User: The target is bacterial group 1 truncated hemoglobin: MTQTVPDTRRLAPEADPATAPDHGGTATLYERLGGAYGICGAVDVLVDRLFANVKVNANEKVHEHHGNPANAAGYKFLVSAWSIEAAGGPKCYIGHDMQVAHEHLSIDEDGFNAVYFEIEATLHYLGVPEPETAEFMAIIESYRSMVVQA
The starting minibinder is: MSETDRLFERQFRRIARLLLEDVGRHGREAVRQMIRRVRQEFEAAKKNRSDSPPFPFFAFRRR

A model of the two together, with the target as the first chain:
């Protein structure tokens, strides 16, 4: 059975367009974040921090959900599934797309930025190296226009 | 069991399998503990799907 330590699909060639196919940097972001174990661990920290973030909760519609701590565990499962897939891991997310999921919340630029910076701060806190942090934050940024409504 | 329940079960099993693949990196006990935690999170997602959309990280639909 073929064991393809570097992925033969050449993940994100624009991220490293001059790189040869067998370059050691072909591991997916998912793998570089520590796979499912690493991502689930990071999401555990992140969701608790998001639920406690006063700027994130300044939106009353968001706070209606974050004010119930029983919602945290379900968030962690779904955010873990989303993050695994978004980072290039196996498909395991079953929720709404980002636009549909956020369209009723009236998210403005300040609200999105609060989440963006909390994610970045969490990755830094956990010791995620700068290249992996930048790659994940670029993914988050790519959803800004779908999420920001107000 | 509803189609949504079947999808949830399949996704948990995929995540659990992925966690088991990490045993060599993190040790058997650490992986077992993570699977237990993710199972609890999965059960909470199933139970709470009638009363919460997740935000602000990435919202989710429930049915």

Reply: All structures and outcomes here are computed predictions of the interface, not measurements.

User: How does L19→K/V31→E/V38→L change affinity for the target?

Reply: It is predicted to lower it sharply. Binder L19 lies against target A36 and Y37, V31 grazes Y37, and V38 meets target C40 and F77. The variant has no reliable placement. Two new charges may suit this largely nonpolar patch poorly, but no edit is tested alone. The starting design remains the parent sequence.

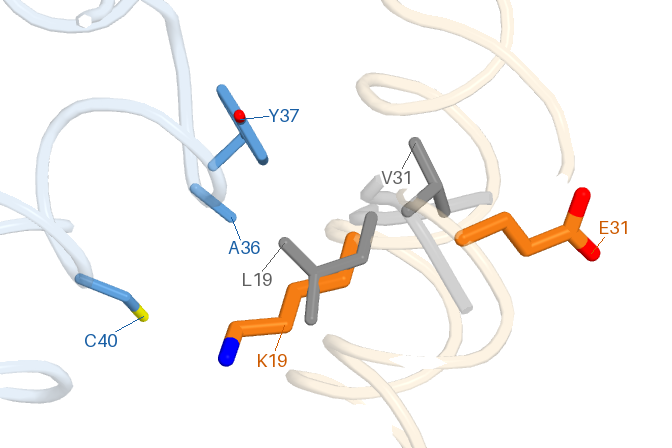
L19→K and V31→E near target A36, Y37 and C40, with old side chains gray, new ones orange and target residues blue. The close-ups each come from a single predicted structure, whose polar contacts are dashed; only those that persist from model to model count as bonds in the text.

User: Relative to the parent sequence, would I15→V raise or lower binding?

Reply: Raise it, the prediction suggests. In the first helix, I15 touches target F77, A81 and C92, while valine keeps only C92. The binder shifts, and its Q11 gains a hydrogen bond to the F77 backbone, though V38 loses its packing. The smaller side chain may let the helix settle differently. This becomes the parent sequence.

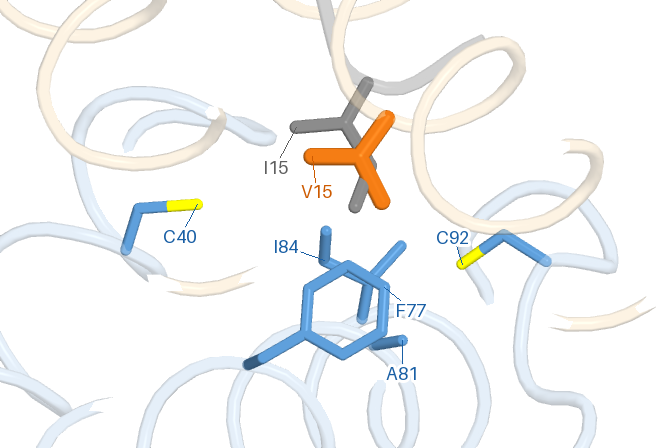
I15→V near target F77, A81 and C92.

User: Would swapping to the Q11→L variant improve our hit?

Reply: No, a large predicted setback. Q11 hydrogen-bonds to the backbone of target F77 and I94 and rests against A81. Leucine's side chain cannot form those bonds, which may contribute to the lack of a dependable bound arrangement.

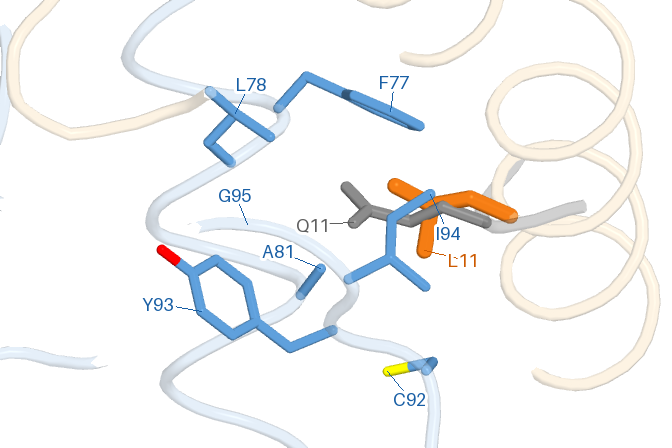
Q11→L near target F77, A81 and I94.

User: How does Q11→I change affinity?

Reply: It is expected to lower it. Isoleucine contacts target F77, C92 and Y93, and the shifted binder's R14 bonds to the backbone of target K91. These gains apparently fall short of replacing glutamine's fit and hydrogen bonds.

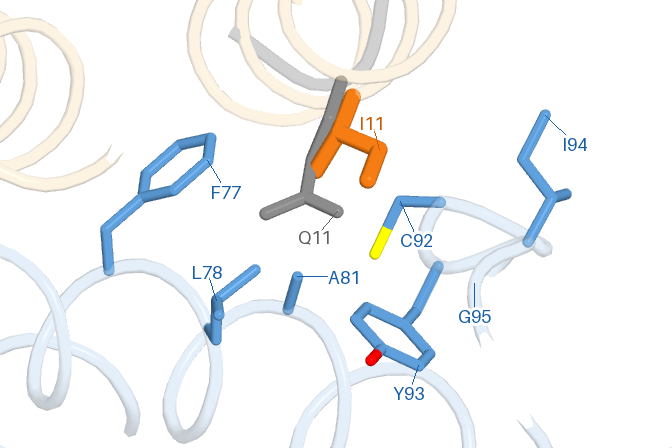
Q11→I near target F77, C92 and Y93.

User: Would M34→F raise or lower binding?

Reply: Lower it greatly, as modelled. In the second helix, M34 sits against target Y37 and C40. Phenylalanine keeps both and reaches target D44, but the binder moves, losing Q11's bond to F77. The rigid ring may be too bulky here.

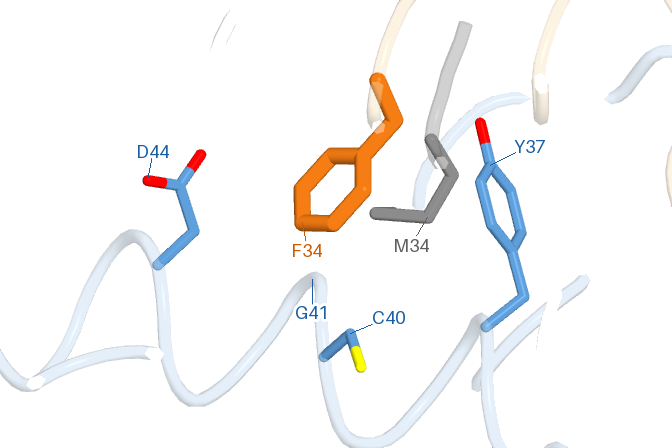
M34→F near target Y37, C40 and D44.

User: Would the F58→I variant improve our hit?

Reply: No, it is predicted to be a lateral change. In the binder's tail, F58 touches target W82, M98, I119 and I140, whereas isoleucine holds no lasting contact. That packing may therefore contribute little. The edit is not kept.

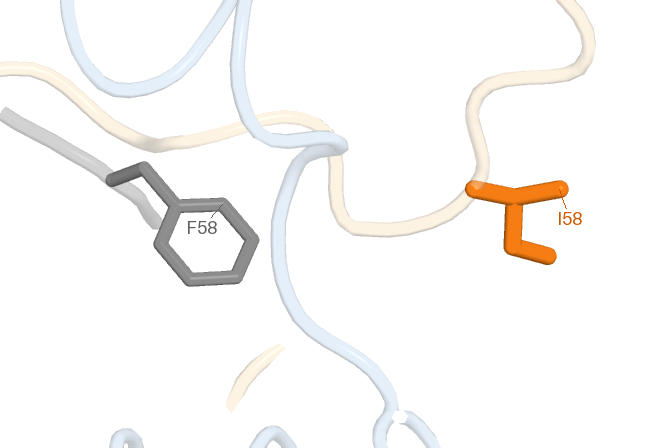
F58→I, with the old binder laid onto the new pose and no target residue close enough to draw.

User: What does Q11→W do to affinity?

Reply: Predicted affinity falls. Tryptophan spreads over target F77, L78 and Y93 through G95, but glutamine's backbone bonds disappear, and binder F8 and F12 leave F77. The large ring seems to displace its neighbors.

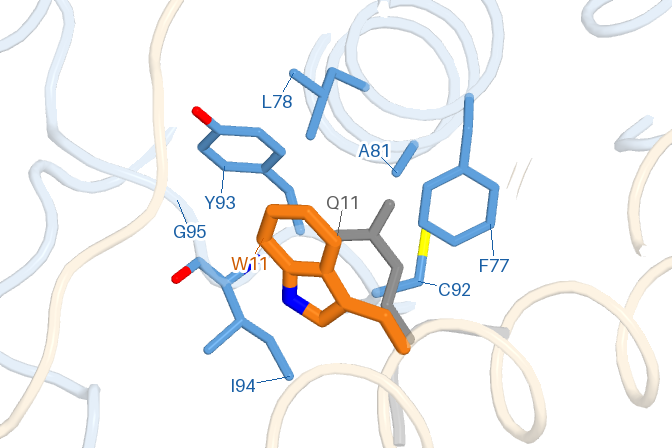
Q11→W near target F77, L78, Y93, I94 and G95.

User: Would F8→L raise or lower binding?

Reply: It is expected to raise it. F8, in the first helix, contacts target F77 and I94; leucine retains only F77. Binder V38 regains F77 as A45 leaves it, and binder P53 regains target H65. A smaller hydrophobic group may ease crowding around F77. The parent sequence now carries F8→L/I15→V.

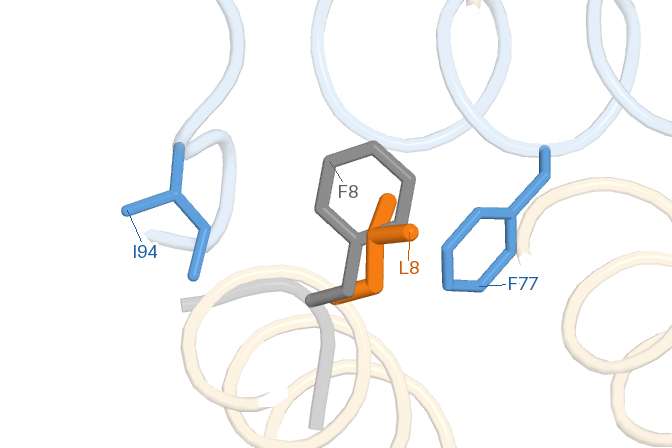
F8→L near target F77 and I94.

User: Would switching to F42→I improve our hit?

Reply: No, a major computed setback. F42 in the second helix leans on target F77, and with isoleucine the binder cannot be placed reliably. A shorter, branched side chain probably cannot replace the contact between aromatic rings.

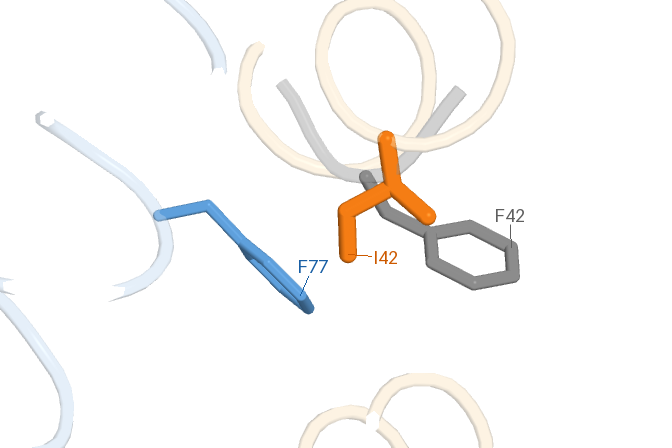
F42→I near target F77, with the variant laid onto the earlier design's pose.

User: How does Q11→N change affinity?

Reply: Modelled affinity drops steeply. Asparagine keeps the backbone bond to target I94 but loses the one to F77, perhaps because it is a carbon too short to span both. Binder H26 and N48 also lose their bonds to the target backbone.

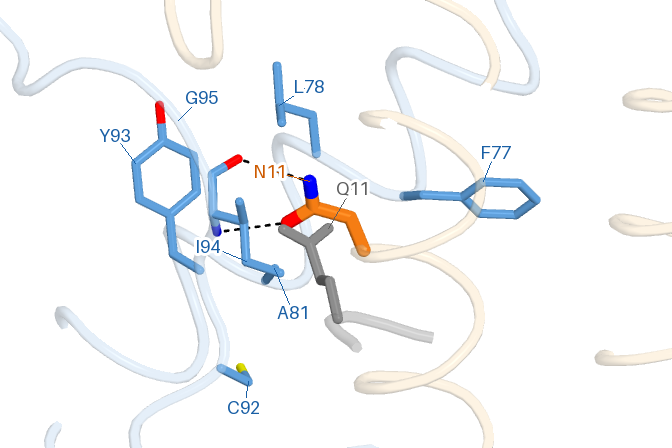
Q11→N near target F77 and I94.

User: Would H26→L raise or lower binding?

Reply: Lower it substantially, by prediction. H26, late in the first helix, bonds to the backbone of target G34 and touches Y37. Leucine lacks that polar group, which may explain why no convincing complex emerges.

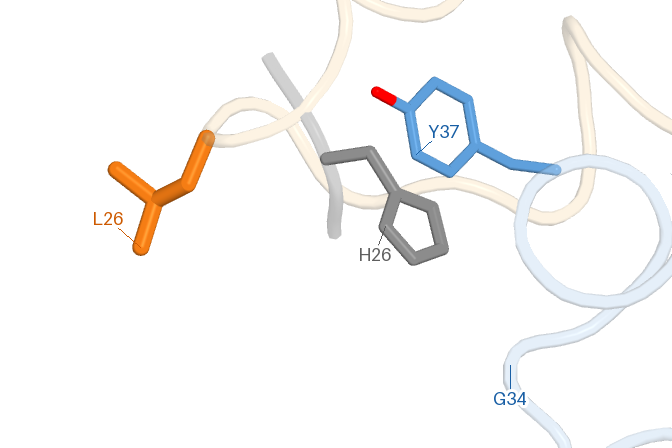
H26→L near target G34 and Y37, with the variant laid onto the earlier design's pose.

User: Would the R61→M variant improve our hit?

Reply: No, a severe predicted setback. Neither side chain at this tail position holds onto the target, so local contacts do not explain it. The binder does shift, losing its L8 contact and Q11 bond with target F77.

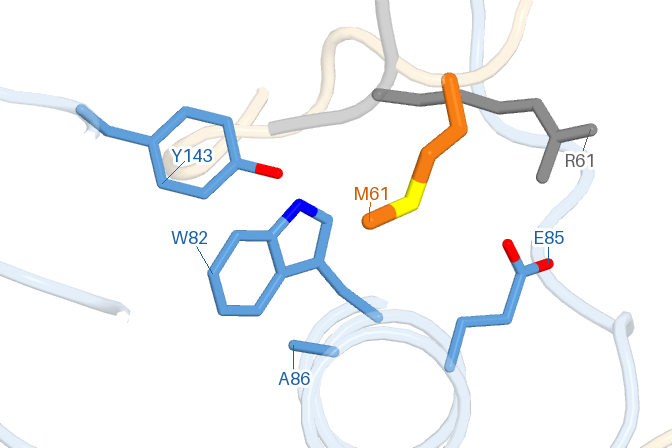
R61→M near target W82, E85, A86 and Y143, with the old binder laid onto the new pose.

User: How does R61→H change affinity?

Reply: It is expected to leave it about unchanged. Histidine, like arginine, finds no steady partner. The binder moves and its P53 leaves target H65, at little apparent cost. The parent sequence stays.

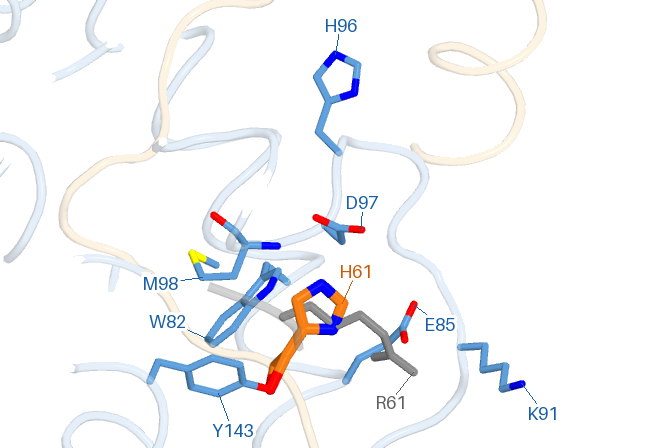
R61→H near target W82, E85, H96 and D97.

User: Would D22→N raise or lower binding?

Reply: Lower it sharply, the prediction says. D22, in the first helix, only brushes target G34 and G35, and asparagine makes no stable contact. Binder H26 and N48 lose their bonds to target G34 and A70. The negative charge may help position the helix, though its sparse contacts leave that uncertain.

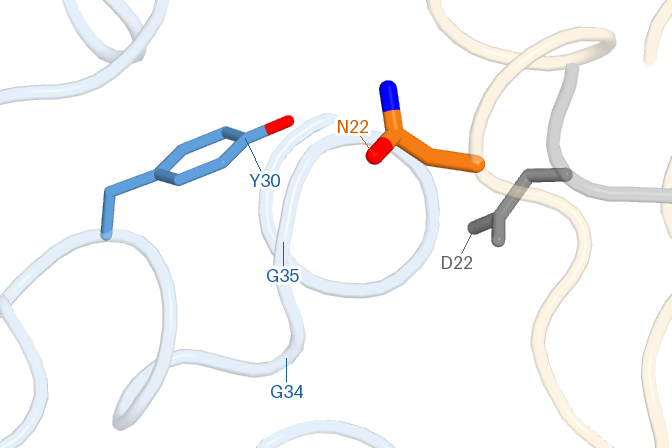
D22→N near target Y30, G34 and G35.

User: Would swapping to Q11→M/F57→G/R61→P improve our hit?

Reply: Yes, a predicted improvement. Methionine gives up glutamine's hydrogen bonds and nestles against target F77, Y93 and I94, so those bonds are dispensable in this combination. Glycine, like F57, only skims target Y75 and A101. Unlike R61, proline engages the target, touching G95 and bonding through its backbone to H96. Binder V15 also gains target A81 and I84. Flexible packing and a reshaped tail may both help, but no single edit can take the credit. All three enter the parent sequence.

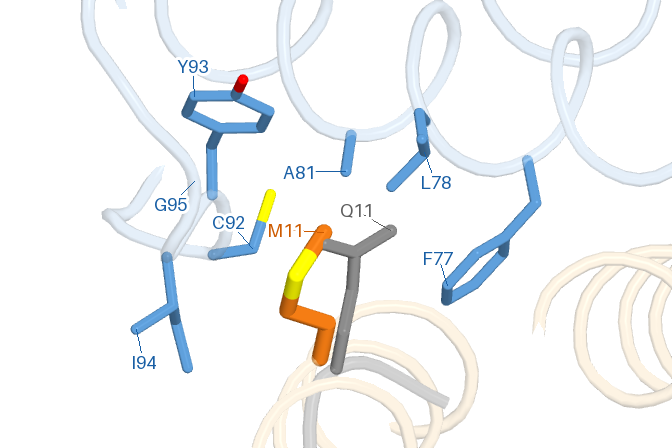
Q11→M near target F77, Y93 and I94.

User: How does R62→E change affinity?

Reply: Predicted affinity stays about the same. R62 barely reaches target H96, and glutamate has no persistent contact, so charge seems to matter little here. The edit is not kept.

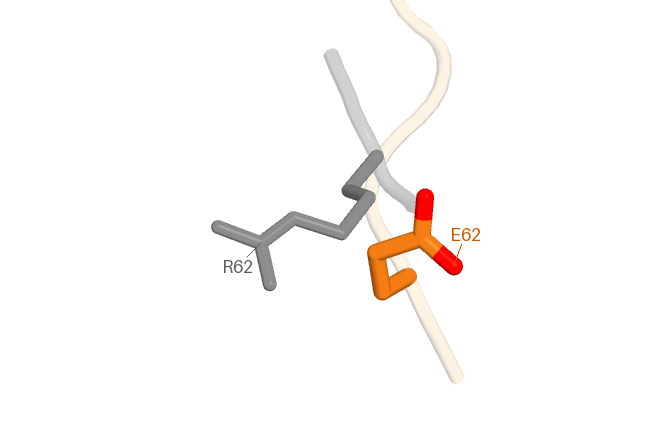
R62→E, with the old binder laid onto the new pose and no target residue close enough to draw.

User: Which design comes out best overall?

Reply: F8→L/Q11→M/I15→V/F57→G/R61→P, which is predicted to be far better than the start and has a confidently modelled interface: MSETDRLLERMFRRVARLLLEDVGRHGREAVRQMIRRVRQEFEAAKKNRSDSPPFPGFAFPRR

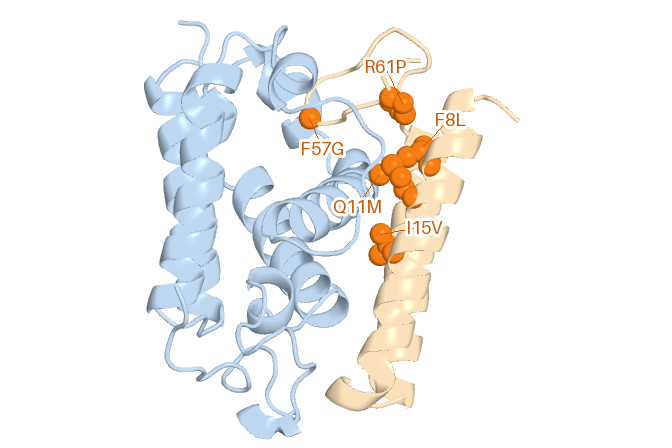
The final complex, with the target pale blue, the binder pale orange and side chains that differ from the start as orange spheres.

User: What does this target want from a binder?

Reply: The predictions favor closely fitted hydrophobic packing around target F77, supplied by binder L8, M11, F12, V38 and F42. Size matters: leucine beats phenylalanine at 8 and valine beats isoleucine at nearby 15, while 42 prefers its ring. At 11, glutamine beats leucine, isoleucine, tryptophan and asparagine; methionine is supported only alongside G57 and P61, with the tail backbone bonding to target H96.

Around target Y37, they favor nonpolar binder L19 and flexible M34, plus D22 and H26, whose polar groups reach the target backbone. Binder R37 adds a salt bridge to target D44, though no edit tests it.

They disfavor a bulky ring at 34, a neutral amide at 22, leucine at 26 and the combined L19→K/V31→E/V38→L edits. The tail tolerates several substitutions, but R61→M suggests that even a position without steady contacts can unsettle the interface.